# Antibody substitutions at a strand and helix surface of ribonuclease P protein

An arginine on a strand of the target, the ribonuclease P protein component from Actinomycetes, is the site's most distinctive residue: aromatic and acidic side chains of the starting antibody Fv surround it.

Target: MLLPRVNRLRSSDEIREVVNKGKRISSKLATLHYLPAETNRFAIVVSKAVGGAVVRNQVKRRLRAVLSGQTTHSPSISGVVRVRPGANRMSYQQVDSQIVEILEQIR

Starting Fv: VH: QVQLQQSGAELVKPGASVKLSCKASGYTFTRYHMNWVRQRPEQGLEWIGWIDPLDGFTQYNEKFKGKATLTTDTSSSTAYMQLSRLTSEDSAVYFCARPVKFQALAYWGQGTLVTVSA VL: DIVMTQSPATLSVTPGDRVSLSCRASQSIYKWLHWYQQKSHESPRLLIKYATTLLSGIPSRFSGSGSGSDFTLSINSVEPEDVGVYYCQNSYYKYDTFGAGTKLELK

All structures and binding effects are predictions, and none of these antibodies has been made or tested. Antibody residues are marked VH or VL and numbered sequentially along each chain; unmarked residues, such as that arginine, Arg24, are the target's. Each mutant is compared with the reference, the best design up to that point.

## 1. VH Lys101 and VL Trp32

Phenylalanine in place of VH Lys101, which lies against Arg107, accompanies tyrosine in place of VL Trp32, which contacts Tyr34, Pro36, Pro75 and Ile106. With these substitutions, predicted affinity falls sharply. No reliable pose emerges. Tyrosine may cover the nonpolar patch less well, but either change could be responsible.

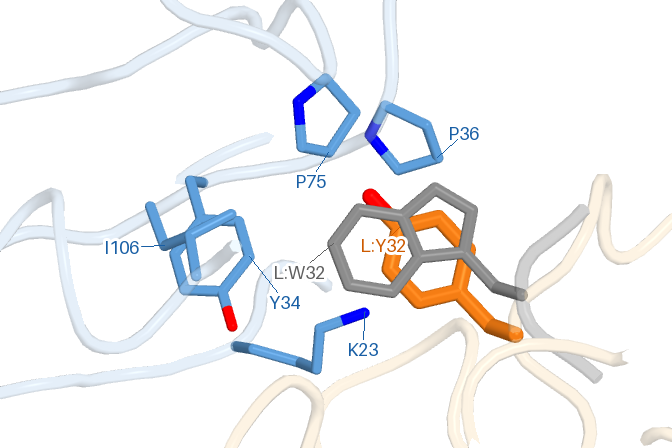
Tyrosine (orange) in place of VL Trp32 (gray), with the target's Tyr34, Pro36, Pro75 and Ile106 in blue. Here and below, any dashes link polar atoms that lie close in one sampled model; only those that persist from model to model count as bonds in the text.

## 2. VH Leu54 and VL Tyr92

This mutant has aspartate in place of VH Leu54, which touches Ser26 and Ser27, and glutamine in place of VL Tyr92, which rests on Pro36. It is predicted to bind far less strongly than the reference. Its placement is uncertain. Both substitutions trade packing surface for polar groups, and their effects cannot be separated.

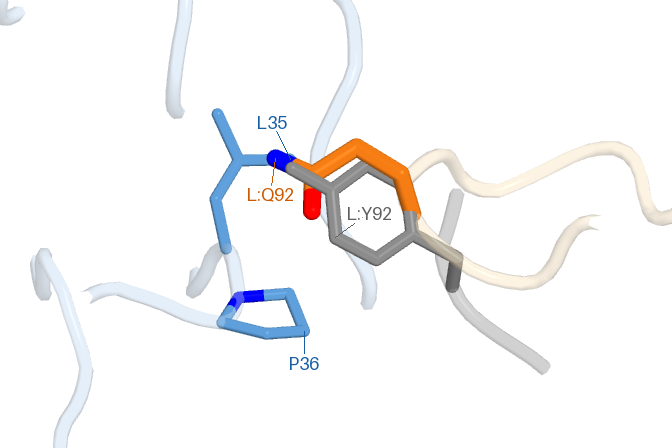
Glutamine in place of VL Tyr92, with Leu35 and Pro36.

## 3. VH Phe102

Leucine in place of VH Phe102 removes a CDR-H3 ring that lies against Pro75 and Arg107. This sequence is predicted to bind more tightly and becomes the reference. Leucine settles against Ile25 and Gln105, forming a backbone-to-backbone hydrogen bond with the latter. VH Gln103 gains a hydrogen bond to Tyr34, while VH His33 and VH Asp52 release Arg24. The smaller side chain probably lets the loop reseat.

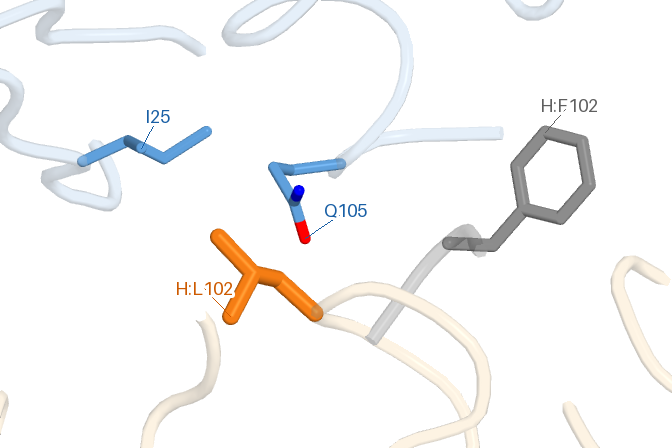
Leucine in place of VH Phe102, with Ile25 and Gln105, the old binder overlaid on the new pose.

## 4. VH Leu102 and VL Tyr50

Isoleucine in place of the new VH Leu102 is paired with arginine in place of VL Tyr50, which contacts Pro75 and Arg107 and hydrogen-bonds to the Ile106 backbone. The pair is about neutral for predicted binding and is not retained. Isoleucine keeps the packing but loses the backbone bond, and arginine bonds to the Arg107 backbone. Gains and losses may cancel.

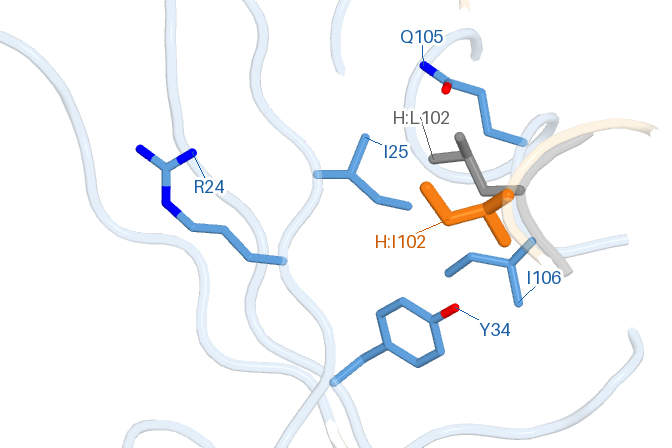
Isoleucine in place of VH Leu102, with Ile25, Tyr34 and Gln105.

## 5. VH Phe57 and VL Lys94

Tyrosine in place of VH Phe57, which lies against Arg24, comes with serine in place of VL Lys94, which touches Lys21 and hydrogen-bonds to the Asn20 and Lys21 backbones. The combination compromises predicted affinity. Tyrosine still meets Arg24. Serine bonds to Lys21 but loses the packing there and the Asn20 bond, plausibly because it is too short.

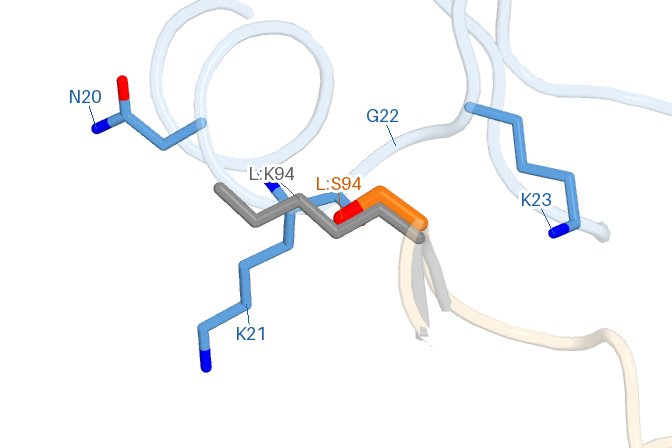
Serine in place of VL Lys94, with Asn20, Lys21, Gly22 and Lys23.

## 6. VL Tyr92 and VL Lys94

Glutamate in place of VL Tyr92, the partner of Pro36, joins serine in place of VL Lys94, beside Asn20 and Lys21. Modelling suggests much poorer binding. The complex has no dependable arrangement. Since the previous mutant kept its pose with this serine, suspicion falls on removing the ring from Pro36.

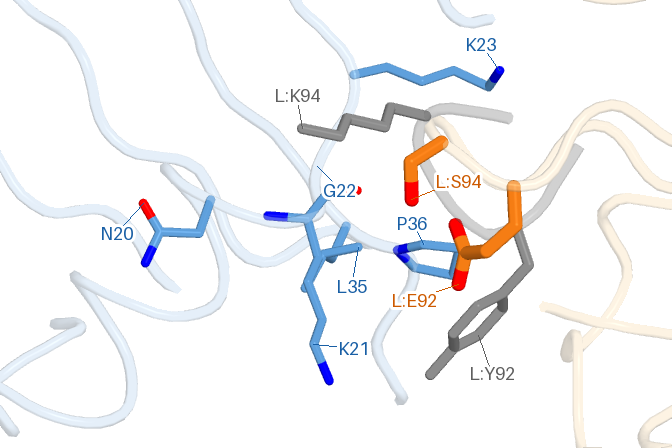
Glutamate in place of VL Tyr92 and serine in place of VL Lys94, overlaid on the earlier pose with Asn20, Lys21 and Pro36.

## 7. VH Val100 and VH Gln103

Isoleucine in place of VH Val100, which has no lasting target contact, accompanies phenylalanine in place of VH Gln103, which touches Lys23 and hydrogen-bonds to Tyr34. With these changes, predicted affinity falls. Isoleucine makes no steady contact either. The ring reaches Lys23, Ile25 and Tyr34, but this packing may not repay the lost hydrogen bond.

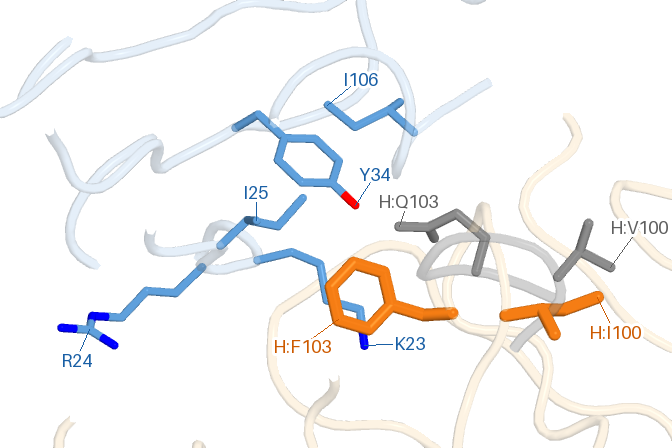
Isoleucine in place of VH Val100 and phenylalanine in place of VH Gln103, with Lys23, Ile25 and Tyr34.

## 8. VH Phe57

Tyrosine in place of VH Phe57, against Arg24, now appears alone. The mutant is predicted to bind about as strongly as the reference, which stays. The ring keeps its contact, and the hydroxyl seems to add little. This points to the VL serine as the cost in mutant 5.

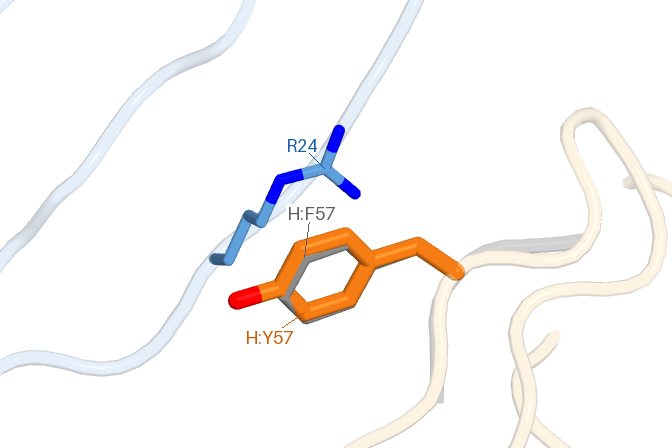
Tyrosine in place of VH Phe57, with Arg24.

## 9. VH Gln103

Lysine in place of VH Gln103 alters the contact with Lys23 and Tyr34. This sequence is expected to bind far more loosely. It cannot be placed with confidence. Repulsion between the new positive charge and Lys23 is a likely cause.

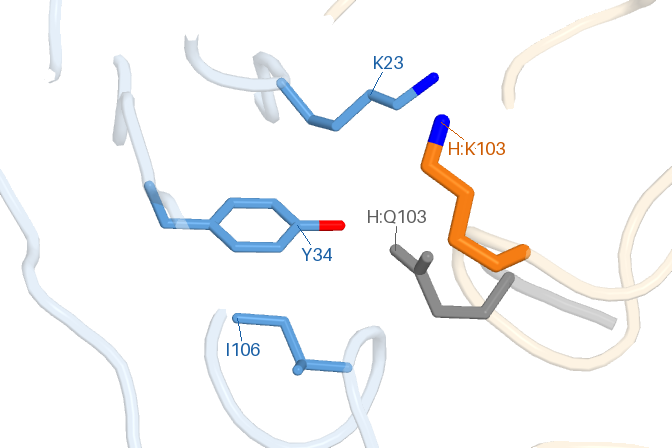
Lysine in place of VH Gln103, with Lys23, Tyr34 and Ile106.

## 10. VH Leu102 and VL Tyr30

Aspartate in place of VH Leu102, beside Ile25 and Gln105, comes with tryptophan in place of VL Tyr30, which spans Pro36, Ala37 and Glu38. The pair rates as roughly neutral for predicted binding and is set aside. Aspartate keeps leucine's contacts and hydrogen-bonds to Tyr34, while tryptophan touches only Glu38. Compact size may matter more than hydrophobicity at VH 102.

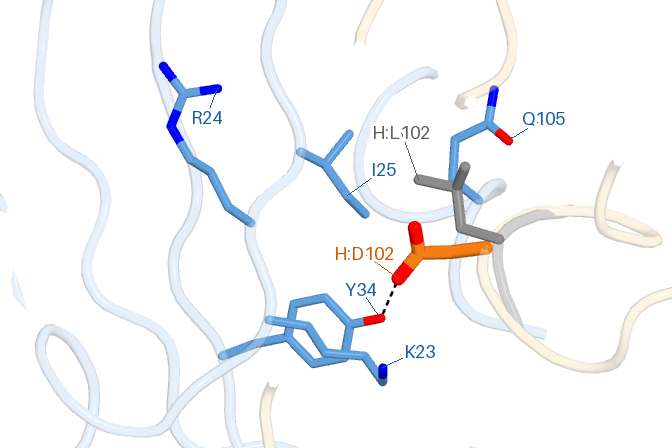
Aspartate in place of VH Leu102, with Ile25, Tyr34 and Gln105.

## 11. VH Phe57 and VL Lys94

Valine in place of VH Phe57, at Arg24, is combined with leucine in place of VL Lys94, at Asn20 and Lys21. The substitutions severely compromise predicted affinity. No trustworthy pose results. Leucine's side chain cannot hydrogen-bond, and valine offers arginine neither a ring nor a charge; either could matter.

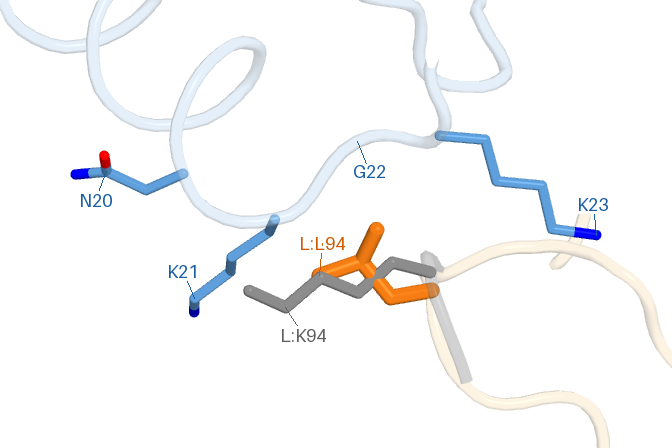
Leucine in place of VL Lys94, with Asn20, Lys21, Gly22 and Lys23.

## 12. VL Tyr30 and VL Asp96

Asparagine in place of VL Tyr30, which covers Pro36 through Glu38, accompanies glycine in place of VL Asp96, which forms a salt bridge with Lys23. The calculation suggests much poorer binding. Asparagine only grazes Glu38, the salt bridge disappears, and VH Leu102 shifts from Ile25 and Gln105 to Pro75. The VL losses together appear to unseat CDR-H3.

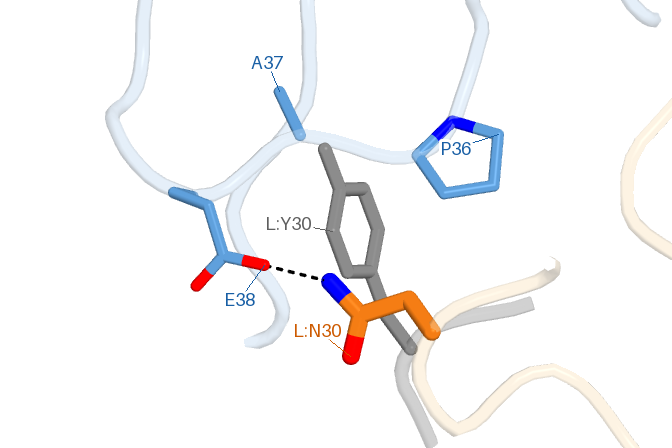
Asparagine in place of VL Tyr30, with Pro36, Ala37 and Glu38.

## 13. VL Trp32

Arginine in place of VL Trp32 changes the residue covering Tyr34, Pro36, Pro75, Ile77 and Ile106. Through this substitution, predicted affinity drops steeply. The pose is unresolved. A flexible, charged chain is probably a poor substitute for a broad ring on this largely nonpolar patch.

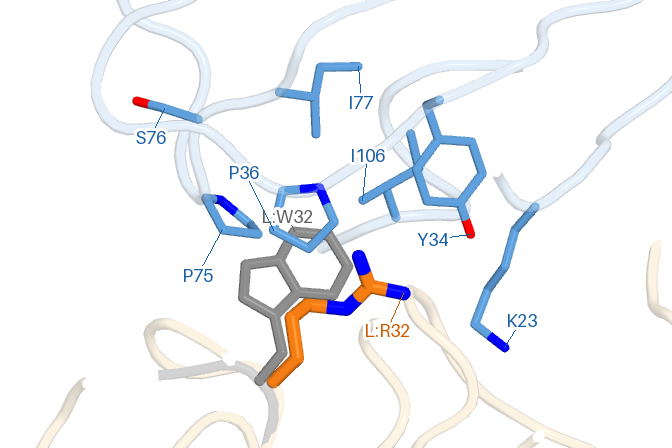
Arginine in place of VL Trp32, overlaid on the earlier pose with Tyr34, Pro36, Pro75, Ile77 and Ile106.

## 14. VH Leu54

Glutamate in place of VH Leu54 alters the contact with Ser26 and Ser27. The mutant is predicted to bind about as well as the reference, which stands. Glutamate makes no lasting contact, so leucine's packing seems dispensable. This hints that losing VL Tyr92 was the greater problem in mutant 2.

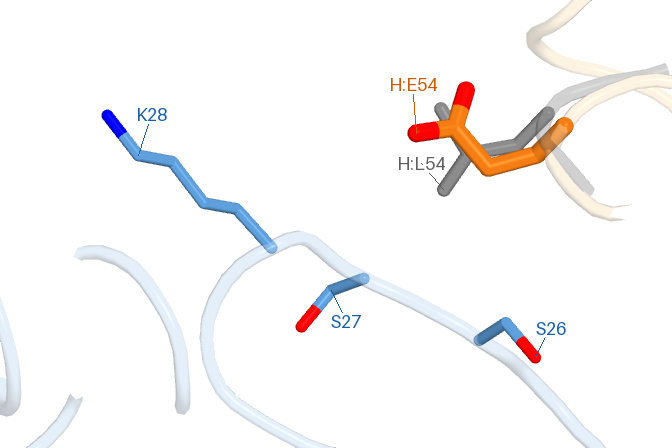
Glutamate in place of VH Leu54, with Ser26, Ser27 and Lys28.

## 15. VH Phe57 and VL Tyr50

Aspartate in place of VH Phe57, against Arg24, is paired with phenylalanine in place of VL Tyr50, which meets Pro75, Arg107 and the Ile106 backbone. This sequence is predicted to bind more tightly and becomes the reference. Aspartate takes over the Arg24 salt bridge from VH Asp55, while the VH Thr58 backbone and VH Gln59 add hydrogen bonds to that arginine. Phenylalanine keeps the packing without the Ile106 bond. The new polar network is a plausible cause, although neither substitution is isolated.

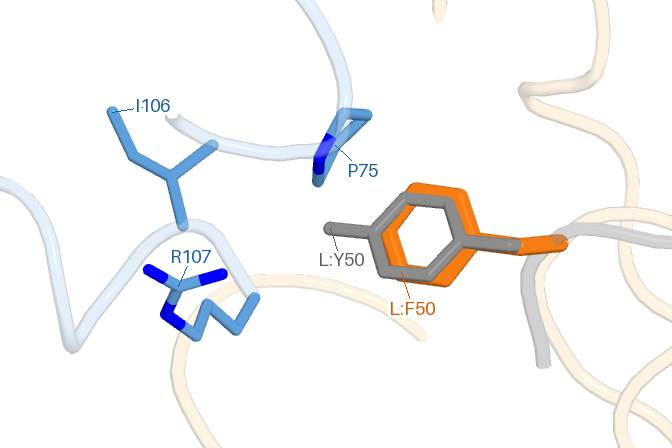
Phenylalanine in place of VL Tyr50, with Pro75, Ile106 and Arg107.

## 16. VH Gln103

Phenylalanine in place of VH Gln103, the neighbour of Lys23 and Tyr34, now appears alone. It is unfavourable for predicted binding and is not kept. The ring contacts Lys23, Tyr34 and Ile106 but lacks glutamine's hydrogen bond. As in mutant 7, extra packing seems not to compensate.

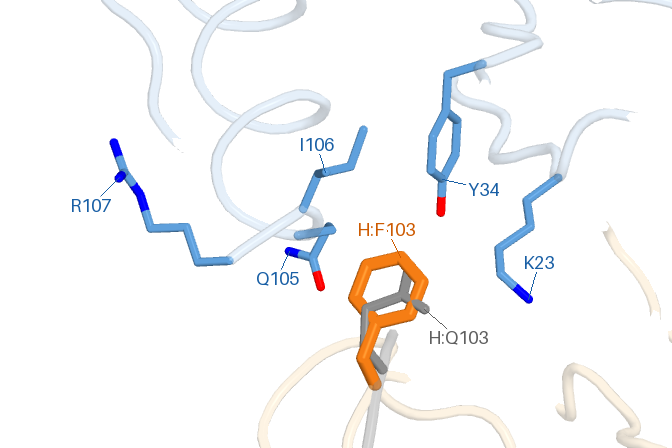
Phenylalanine in place of VH Gln103, with Lys23, Tyr34 and Ile106.

## 17. VL Asp96

Tyrosine in place of VL Asp96 changes the salt-bridge partner of Lys23. The substitution greatly compromises predicted affinity. No convincing pose remains. Added bulk may contribute, but the loss of charge, shared with the glycine in mutant 12, is the simpler explanation.

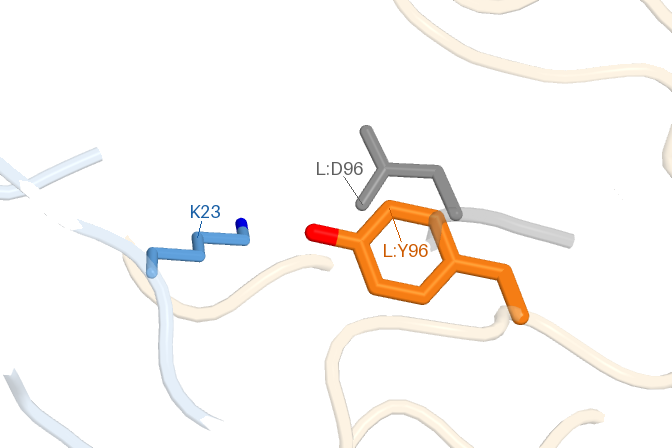
Tyrosine in place of VL Asp96, with Lys23.

## The final design

The best design is mutant 15, carrying VH Leu102, VH Asp57 and VL Phe50. It is predicted to bind far better than the starting Fv, with a confidently modelled interface.

Final Fv: VH: QVQLQQSGAELVKPGASVKLSCKASGYTFTRYHMNWVRQRPEQGLEWIGWIDPLDGDTQYNEKFKGKATLTTDTSSSTAYMQLSRLTSEDSAVYFCARPVKLQALAYWGQGTLVTVSA VL: DIVMTQSPATLSVTPGDRVSLSCRASQSIYKWLHWYQQKSHESPRLLIKFATTLLSGIPSRFSGSGSGSDFTLSINSVEPEDVGVYYCQNSYYKYDTFGAGTKLELK

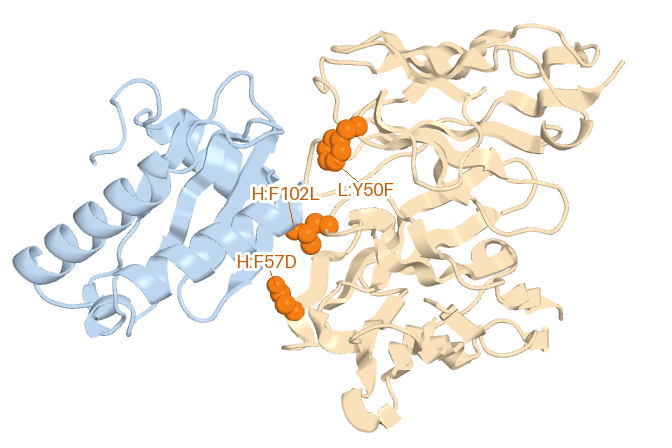
The final complex, with the target in pale blue, the antibody in pale orange and the changed side chains as orange spheres.

## What the target wants

The predictions favor tryptophan at VL 32 over the nonpolar patch around Tyr34 and Pro75, and an acid at VL 96 opposite Lys23. They also favor glutamine at VH 103 for bonding to Tyr34 and a compact side chain, such as leucine, at VH 102. Paired substitutions give less direct support for tyrosine at VL 92 against Pro36, lysine at VL 94 beside Asn20 and Lys21, aspartate at VH 57 facing Arg24, and a ring at VL 30. VH 54 and VL 50 appear more tolerant.

The changes to avoid are a positive charge at VL 32 or VH 103, loss of the acid at VL 96, and phenylalanine at VH 102 or VH 103.